The target was 2-C-methyl-D-erythritol 4-phosphate cytidylyltransferase from Actinomycetota.

Target sequence: MLKTYGVILAAGESRRFDADVNKLFYKIKDKELVLYPVETFLNNKSIDEVVIVSSESNKSALENLFKDKYKLTVIEGGSSRQESEYCAIQYLKKIATDDSIVAIHDAARCFLSSELLTNLVETAKKYGSAAPYIDSGKFYNISSNDLNIEKKIVDIQTPQIYKYKELLDGYSHLSDNDINNMVDTTESMYNFNKFKTHVIKGEENNLKITYLSDLNLFESMDK

Starting minibinder sequence: GKRIRFQIVREGDETVIVLSADTSAADLTEREVEAILEAADEFDEAVPADDDDASEAYVLEFD

Backbone model:
Amino acid sequence: MLKTYGVILAAGESRRFDADVNKLFYKIKDKELVLYPVETFLNNKSIDEVVIVSSESNKSALENLFKDKYKLTVIEGGSSRQESEYCAIQYLKKIATDDSIVAIHDAARCFLSSELLTNLVETAKKYGSAAPYIDSGKFYNISSNDLNIEKKIVDIQTPQIYKYKELLDGYSHLSDNDINNMVDTTESMYNFNKFKTHVIKGEENNLKITYLSDLNLFESMDK
Amino acid sequence: GKRIRFQIVREGDETVIVLSADTSAADLTEREVEAILEAADEFDEAVPADDDDASEAYVLEFD
Repeated sequence: MLKTYGVILAAGESRRFDADVNKLFYKIKDKELVLYPVETFLNNKSIDEVVIVSSESNKSALENLFKDKYKLTVIEGGSSRQESEYCAIQYLKKIATDDSIVAIHDAARCFLSSELLTNLVETAKKYGSAAPYIDSGKFYNISSNDLNIEKKIVDIQTPQIYKYKELLDGYSHLSDNDINNMVDTTESMYNFNKFKTHVIKGEENNLKITYLSDLNLFESMDK
Repeated sequence: GKRIRFQIVREGDETVIVLSADTSAADLTEREVEAILEAADEFDEAVPADDDDASEAYVLEFD
């Protein structure tokens, strides 16, 4: 049976959110922000197992938060997103096969929908990869003499989903300079192996919570 | 200097310009958009129309 692993990257800092408030543990509707994507992954039938990648400083607090309530694994990440992703890929060596599906998600994208997650996993099963984007709509260029190719400039989101073999192969080619120059998995996969990520339309509500004000819309949505 | 990184990918009959995750389309100036679209035109001219797997990475620098 082909298994799909969810990897939630939660090792980042939250200084832009608030100088004194840890974003992961900030509560909306009496629930910590980190629990929103965790529950979306755990409750989705397309996801078989979940791994959370924590900073060293947050690991004990996250383990205590999940204790006896959530069936998942917490591991320690590194000093960068790519190092944290690498930690997850190494952990998965014990249980994944080459054709296993790995969905890598930023914990700060708290409000990923179950429907989008399912669609992304199914897309990755069909095409070998998947990542969601938001179309700005502002910068379409329609070439007057080439009506066969439309252009759009998009913002990428997570989850970013690949076969385990492709992720493992990609990271086998790393140099320290490559790690320092990459911001997300889609960029890493291209730089490692010229691997094209299949992209589909995402959701505006799947934004990366960066500032406290980003939460105002979501606090009012159930009213 | 400002540096803008992006990938240009072919998706069927569309050319999708995927900004690096630390950049938002909402933050681009008209000059920056124009330069990105020019790179996309060059990509479309250089890549065969039936190559659905084509992609390239770009870095543009601005003063």

All structures and outcomes were computational predictions, and none was measured in an assay.

The first variant was R5Y/I17L. Binder R5 had formed a salt bridge with target E187, while I17 had paired through its backbone with target K152 and V154 and lain against K152 and I153. Due to these mutations, the predicted interaction was undermined, and the parent was retained. Y5 rested on target T186, E187 and Y190, and L17 kept the pairing but lost side-chain contact with K152. That loss or the missing salt bridge may have been responsible.

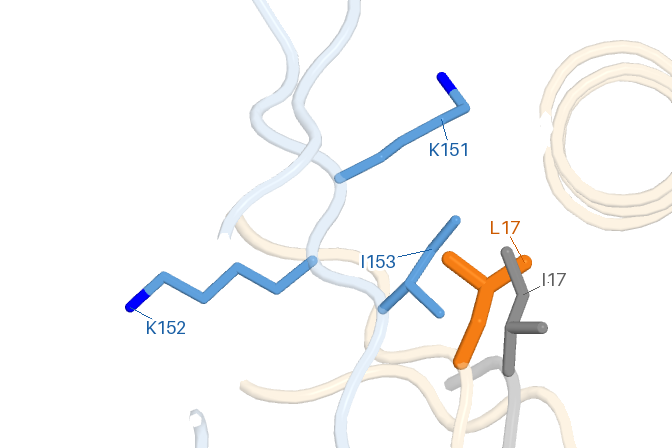
I17L beside target K151, K152 and I153, with the old side chain gray, the new one orange and target residues blue. In every panel, a dashed line is a polar contact in that particular model; the text goes by what most predictions agree on, which may be fewer bonds.

In Q7M/E14D/T15D/S20G, Q7 had only grazed the target, E14 had formed a salt bridge with target K152, T15 had paired with target E150 and K152, and S20 had hydrogen-bonded to target E187. The notable result was a weaker predicted interaction, so the parent stayed. D15 gained a salt bridge with target K151, but the shorter D14 lost its own while remaining near the like-charged E150. M7 and G20 contributed little contact, and the polar losses plausibly outweighed the gain.

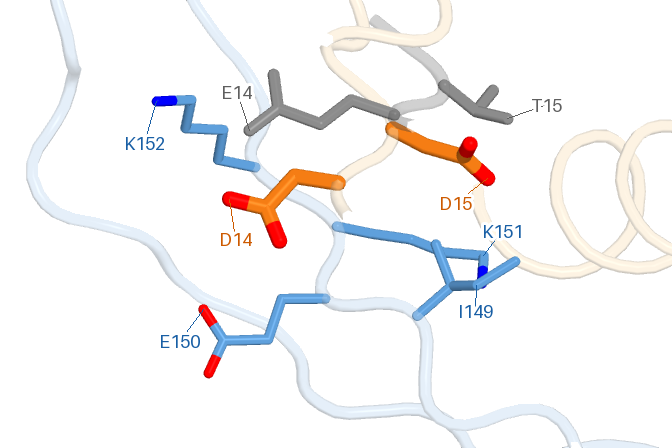
T15D and E14D with target I149, E150, K151 and K152.

R5L/S24L replaced the arginine bridging to target E187 and a loop serine hydrogen-bonded to target D155. This pair tended to improve predicted binding and was carried forward. Each leucine lay against its predecessor's partner, and binder L28 reached target I153. Nonpolar contact may have served better than exposed polar bonds, which compete with water, although neither mutation was tested alone.

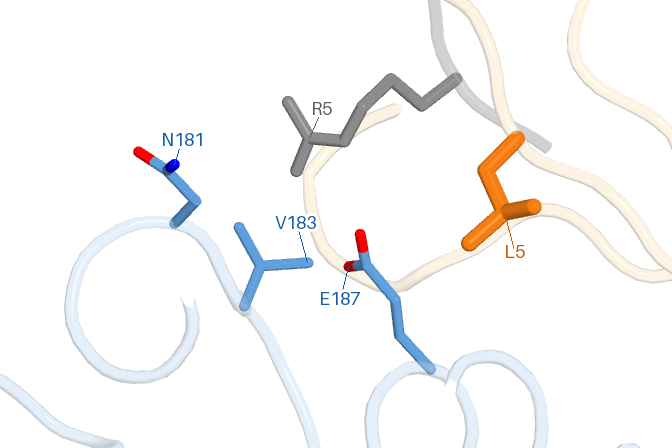
R5L with target N181, V183 and E187.

R10P/L19I altered R10, which had brushed target I149, and L19, which had rested on target I153 and paired with V154. Predicted affinity was lower than the parent's, and the variant was dropped. I19 kept those contacts and added a backbone bond to target I156, while P10 had no stable partner. The contacts offered little explanation, but proline lacks an amide hydrogen and may have disturbed the first strand.

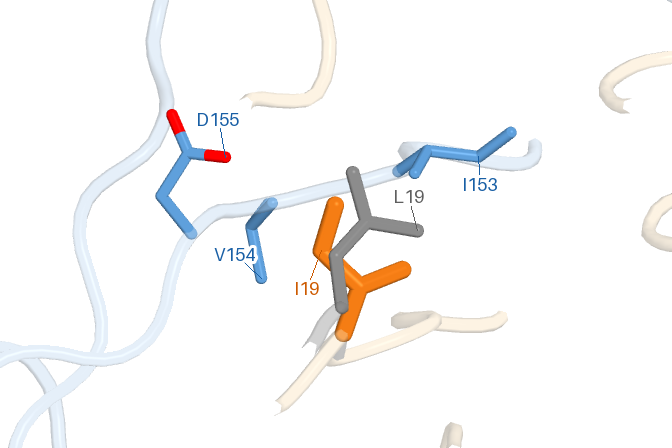
L19I with target I153, V154 and D155.

In A21G/D22E/A54H, loop residues A21 and D22 had touched target D184 and V183, respectively, and A54 had made no lasting contact. This variant was expected to bind more tightly and became the parent. G21 kept a backbone bond to target D184, while E22 formed a salt bridge with target K208 and a backbone bond with M182, despite approaching the like-charged D106. H54 remained unengaged, suggesting that the gain came from the remodelled loop.

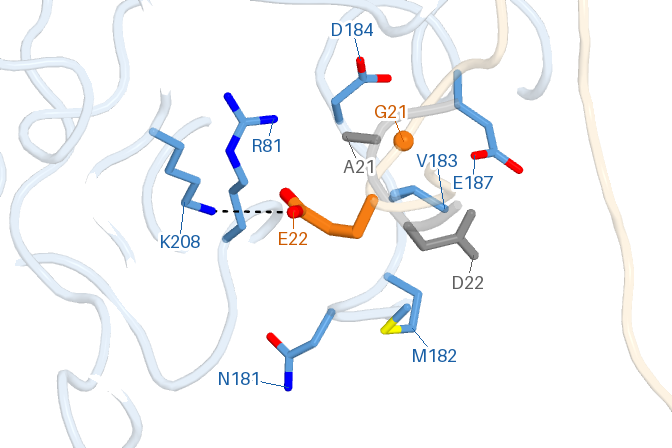
A21G and D22E with target R81, N181, M182, V183, D184, E187 and K208.

L5F/D13P/E14V/V16I followed. L5 had lain on target E187 and Y190, D13 had skimmed target I149 and E150, E14 had sat between target E150 and K152, and V16 had touched target Y133, K152 and V154. Due to these mutations, the modelled interaction was reinforced, and all were carried forward. F5, P13 and I16 kept the same neighbours, while V14 rested against both E150 and K152. The larger surface of F5 and the removal of negative charge near E150 were plausible contributors.

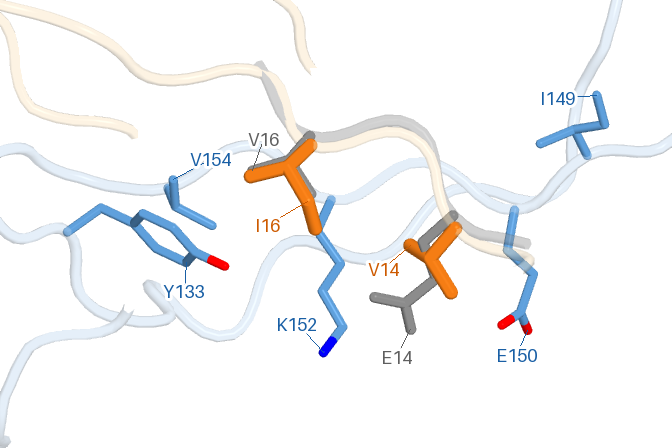
V16I and E14V with target Y133, I149, E150, K152 and V154.

In I16V/S20I/E22G/V59E, I16 had contacted target Y133, K152 and V154, S20 had hydrogen-bonded to target T186, E22 had bridged to target K208, and V59 had grazed target Y190. The set left the predicted interaction essentially alone, and the parent was kept. V16 retained its partners, I20 lay on T186 and E59 on Y190, while G22 gave up the salt bridge. Binder R3 also lost its bonds to target E187 and N191. These polar contacts were apparently dispensable or offset by the new packing.

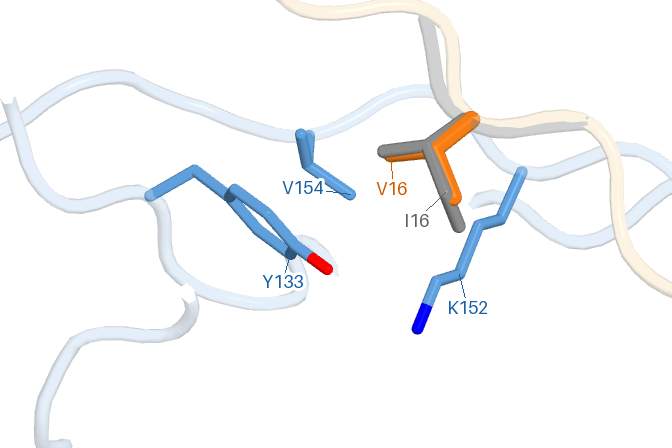
I16V with target Y133, K152 and V154.

D41E/E45Y changed the binder's helix, where D41 had bonded to target S143, S144 and K151, and E45 to target N145. The pair tended to leave predicted binding unchanged and was not adopted. Both new side chains made only glancing contact, so this polar patch probably contributed little.

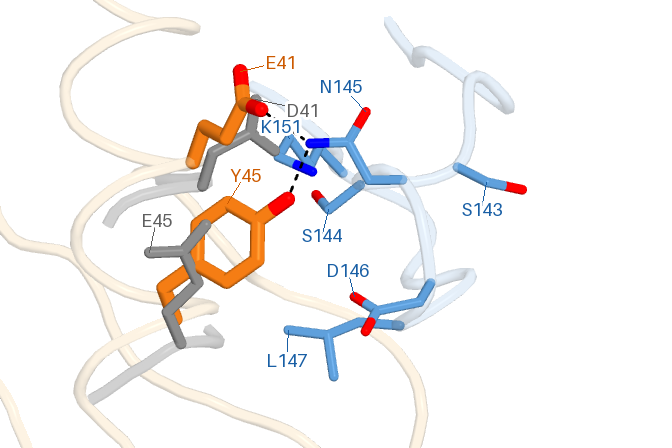
D41E and E45Y with target S143, S144, N145, D146, L147 and K151.

F5I/I16V shrank the side chains lying on target E187 and Y190 (F5) and on target Y133, K152 and V154 (I16). Computed affinity fell below that of the parent, which was retained. Both residues kept their partners, although binder R3 lost its salt bridge to E187 and D41 a hydrogen bond to target S144. Because I16V had already appeared in a neutral variant, F5I was the likelier cause, perhaps because a branched side chain covered the site less well than a flat ring.

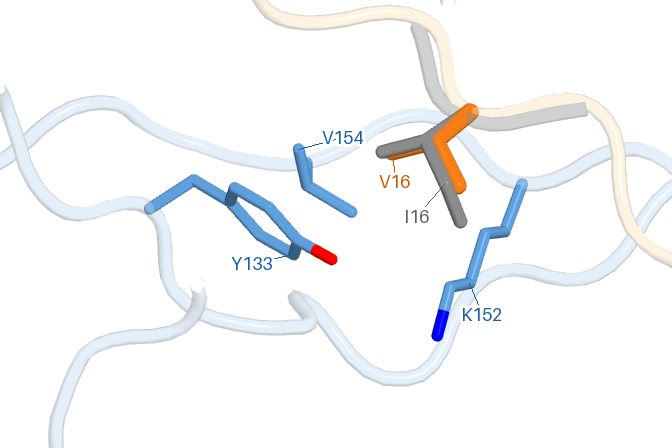
I16V with target Y133, K152 and V154.

In F5V/R10K/E11D/L19E, F5 had rested on target E187 and Y190, R10 had brushed target I149, E11 had hydrogen-bonded to target Y133, and L19 had lain on target I153 while pairing with V154 and I156. This variant was expected to bind far more weakly and was discarded. It could not be placed reliably on the target, so no new contacts could be assigned. Putting a charge against the nonpolar I153 and shrinking position 5 were both plausible causes.

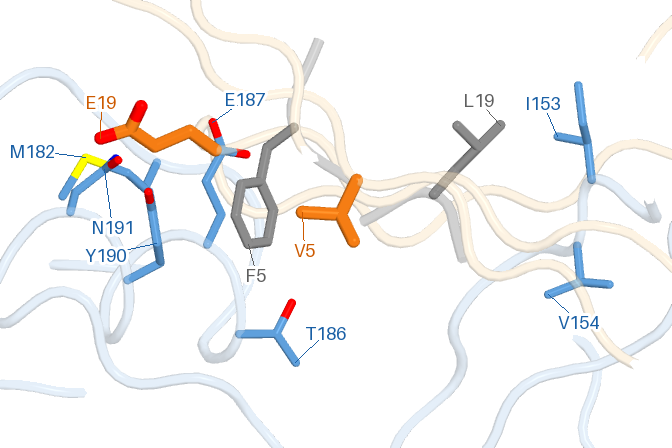
L19E and F5V, overlaid on the parent's pose, with target I153, V154, M182, T186, E187, Y190 and N191.

V14I/I16V exchanged similar residues on the second strand, where V14 had touched target E150 and K152, and I16 target Y133, K152 and V154. The predicted interaction was undisturbed by the exchange, and the parent stood. I14 also reached target K151, V16 kept its neighbours, and binder E11 gained salt bridges to target K152 and K201. Either branched side chain seemed adequate at these positions.

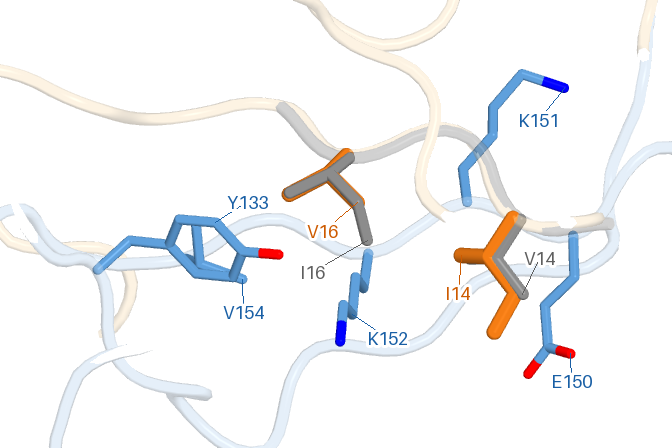
I16V and V14I with target Y133, E150, K151, K152 and V154.

In R3K/L19G/A57E, R3 had bonded to target E187 and N191, L19 had covered target I153 within the strand pairing, and A57 had touched target Y190 and K196. The main finding was a much weaker predicted interaction, and the variant was set aside. E57 kept its partners, but K3 disengaged and G19 lost both its packing and its backbone bonds. Binder V9 and V18 also left target V199. Glycine, flexible and poorly suited to strands, probably loosened the pairing, although its effect was not isolated.

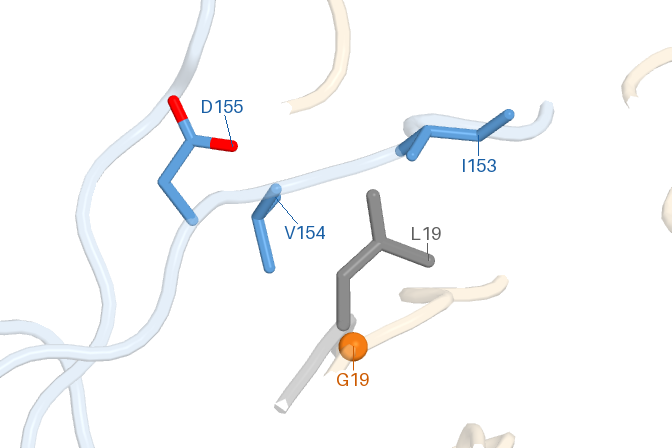
L19G with target I153, V154 and D155.

In R3F/S20W/L37M/S55K, R3 had bonded to target E187 and N191, S20 to target T186, and S55 to the target at K196, while L37 had rested on target Y140 and K151. These mutations tended to worsen predicted binding and were not kept. W20 spread across target T186, E187 and Y190, M37 additionally reached target I153, and K55 engaged K196 further, whereas F3 made no lasting contact. The added contacts did not explain the decline, which may have reflected the loss of R3 or crowding by tryptophan.

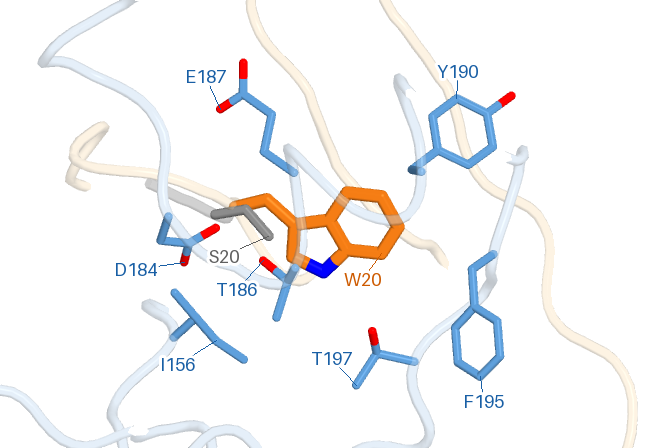
S20W with target I156, D184, T186, E187, Y190, F195 and T197.

F5R/A46E replaced the ring lying on target E187 and Y190, along with a helix alanine that had no stable target contact. Predicted affinity was far lower, leaving the parent in place. R5 restored the original salt bridge to E187 but no longer touched Y190, and binder R3 lost its bonds to target E187 and N191. E46 remained unengaged, so F5R was the probable cause: the charge pair apparently could not replace the ring's packing and may have displaced R3.

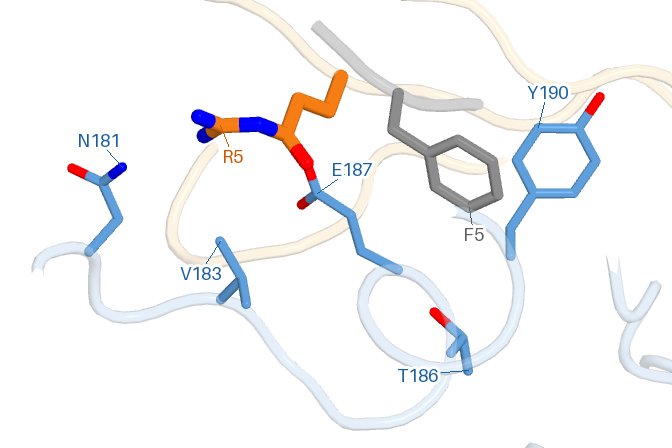
F5R with target N181, V183, T186, E187 and Y190.

In Q7W/V33F/L37V, Q7 had hydrogen-bonded to the backbone of target T197, V33 had touched target Y140, and L37 target Y140 and K151. This variant was expected to bind much more weakly and was rejected. W7 lay on target T186 and T197 without the hydrogen bond, F33 shifted to target K138 and I153, and V37 lost K151. Binder V9 and V18 lost target V199 and Y133, respectively, suggesting that the bulky rings had unsettled the surrounding fit.

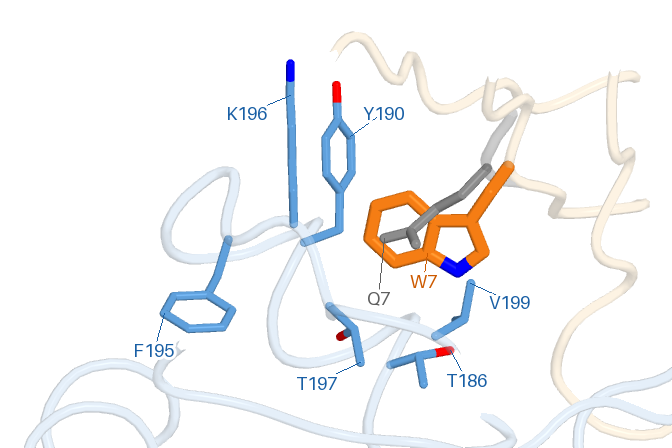
Q7W with target T186, Y190, F195, K196, T197 and V199.

The best design overall carried R5F/D13P/E14V/V16I/A21G/D22E/S24L/A54H. It had a confidently modelled interface and was predicted to bind far better than the starting design.

Final sequence: GKRIFFQIVREGPVTIIVLSGETLAADLTEREVEAILEAADEFDEAVPADDDDHSEAYVLEFD

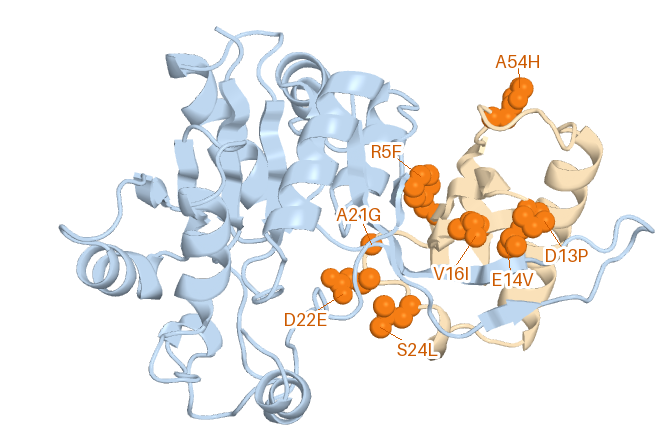
The whole final complex, with the target pale blue, the binder pale orange and side chains differing from the start as orange spheres.

Overall, the predictions favored a binder strand that paired through residues 15, 17 and 19 with target E150, K152, V154 and I156. Its preferred side chains were largely aliphatic: valine or isoleucine at 14 and 16, V18 against target Y133 and V199, and I17 and L19 on target I153, supported by L24 and L28 in the following loop. A second patch, on target E187 and Y190, favored phenylalanine at binder position 5, flanked by R3 and Q7, while V33 and L37 covered target Y140. The polar contacts of binder 22, 41 and 45 appeared more negotiable.

The predictions disfavored variants with glycine or a charge at binder 19, proline at 10, aspartates at 14 and 15, arginine or a small branched residue in place of F5, or very bulky residues at 7, 20 and 33. Because mutations were always combined, these preferences remained inferences, and additional contacts alone did not ensure better predicted binding.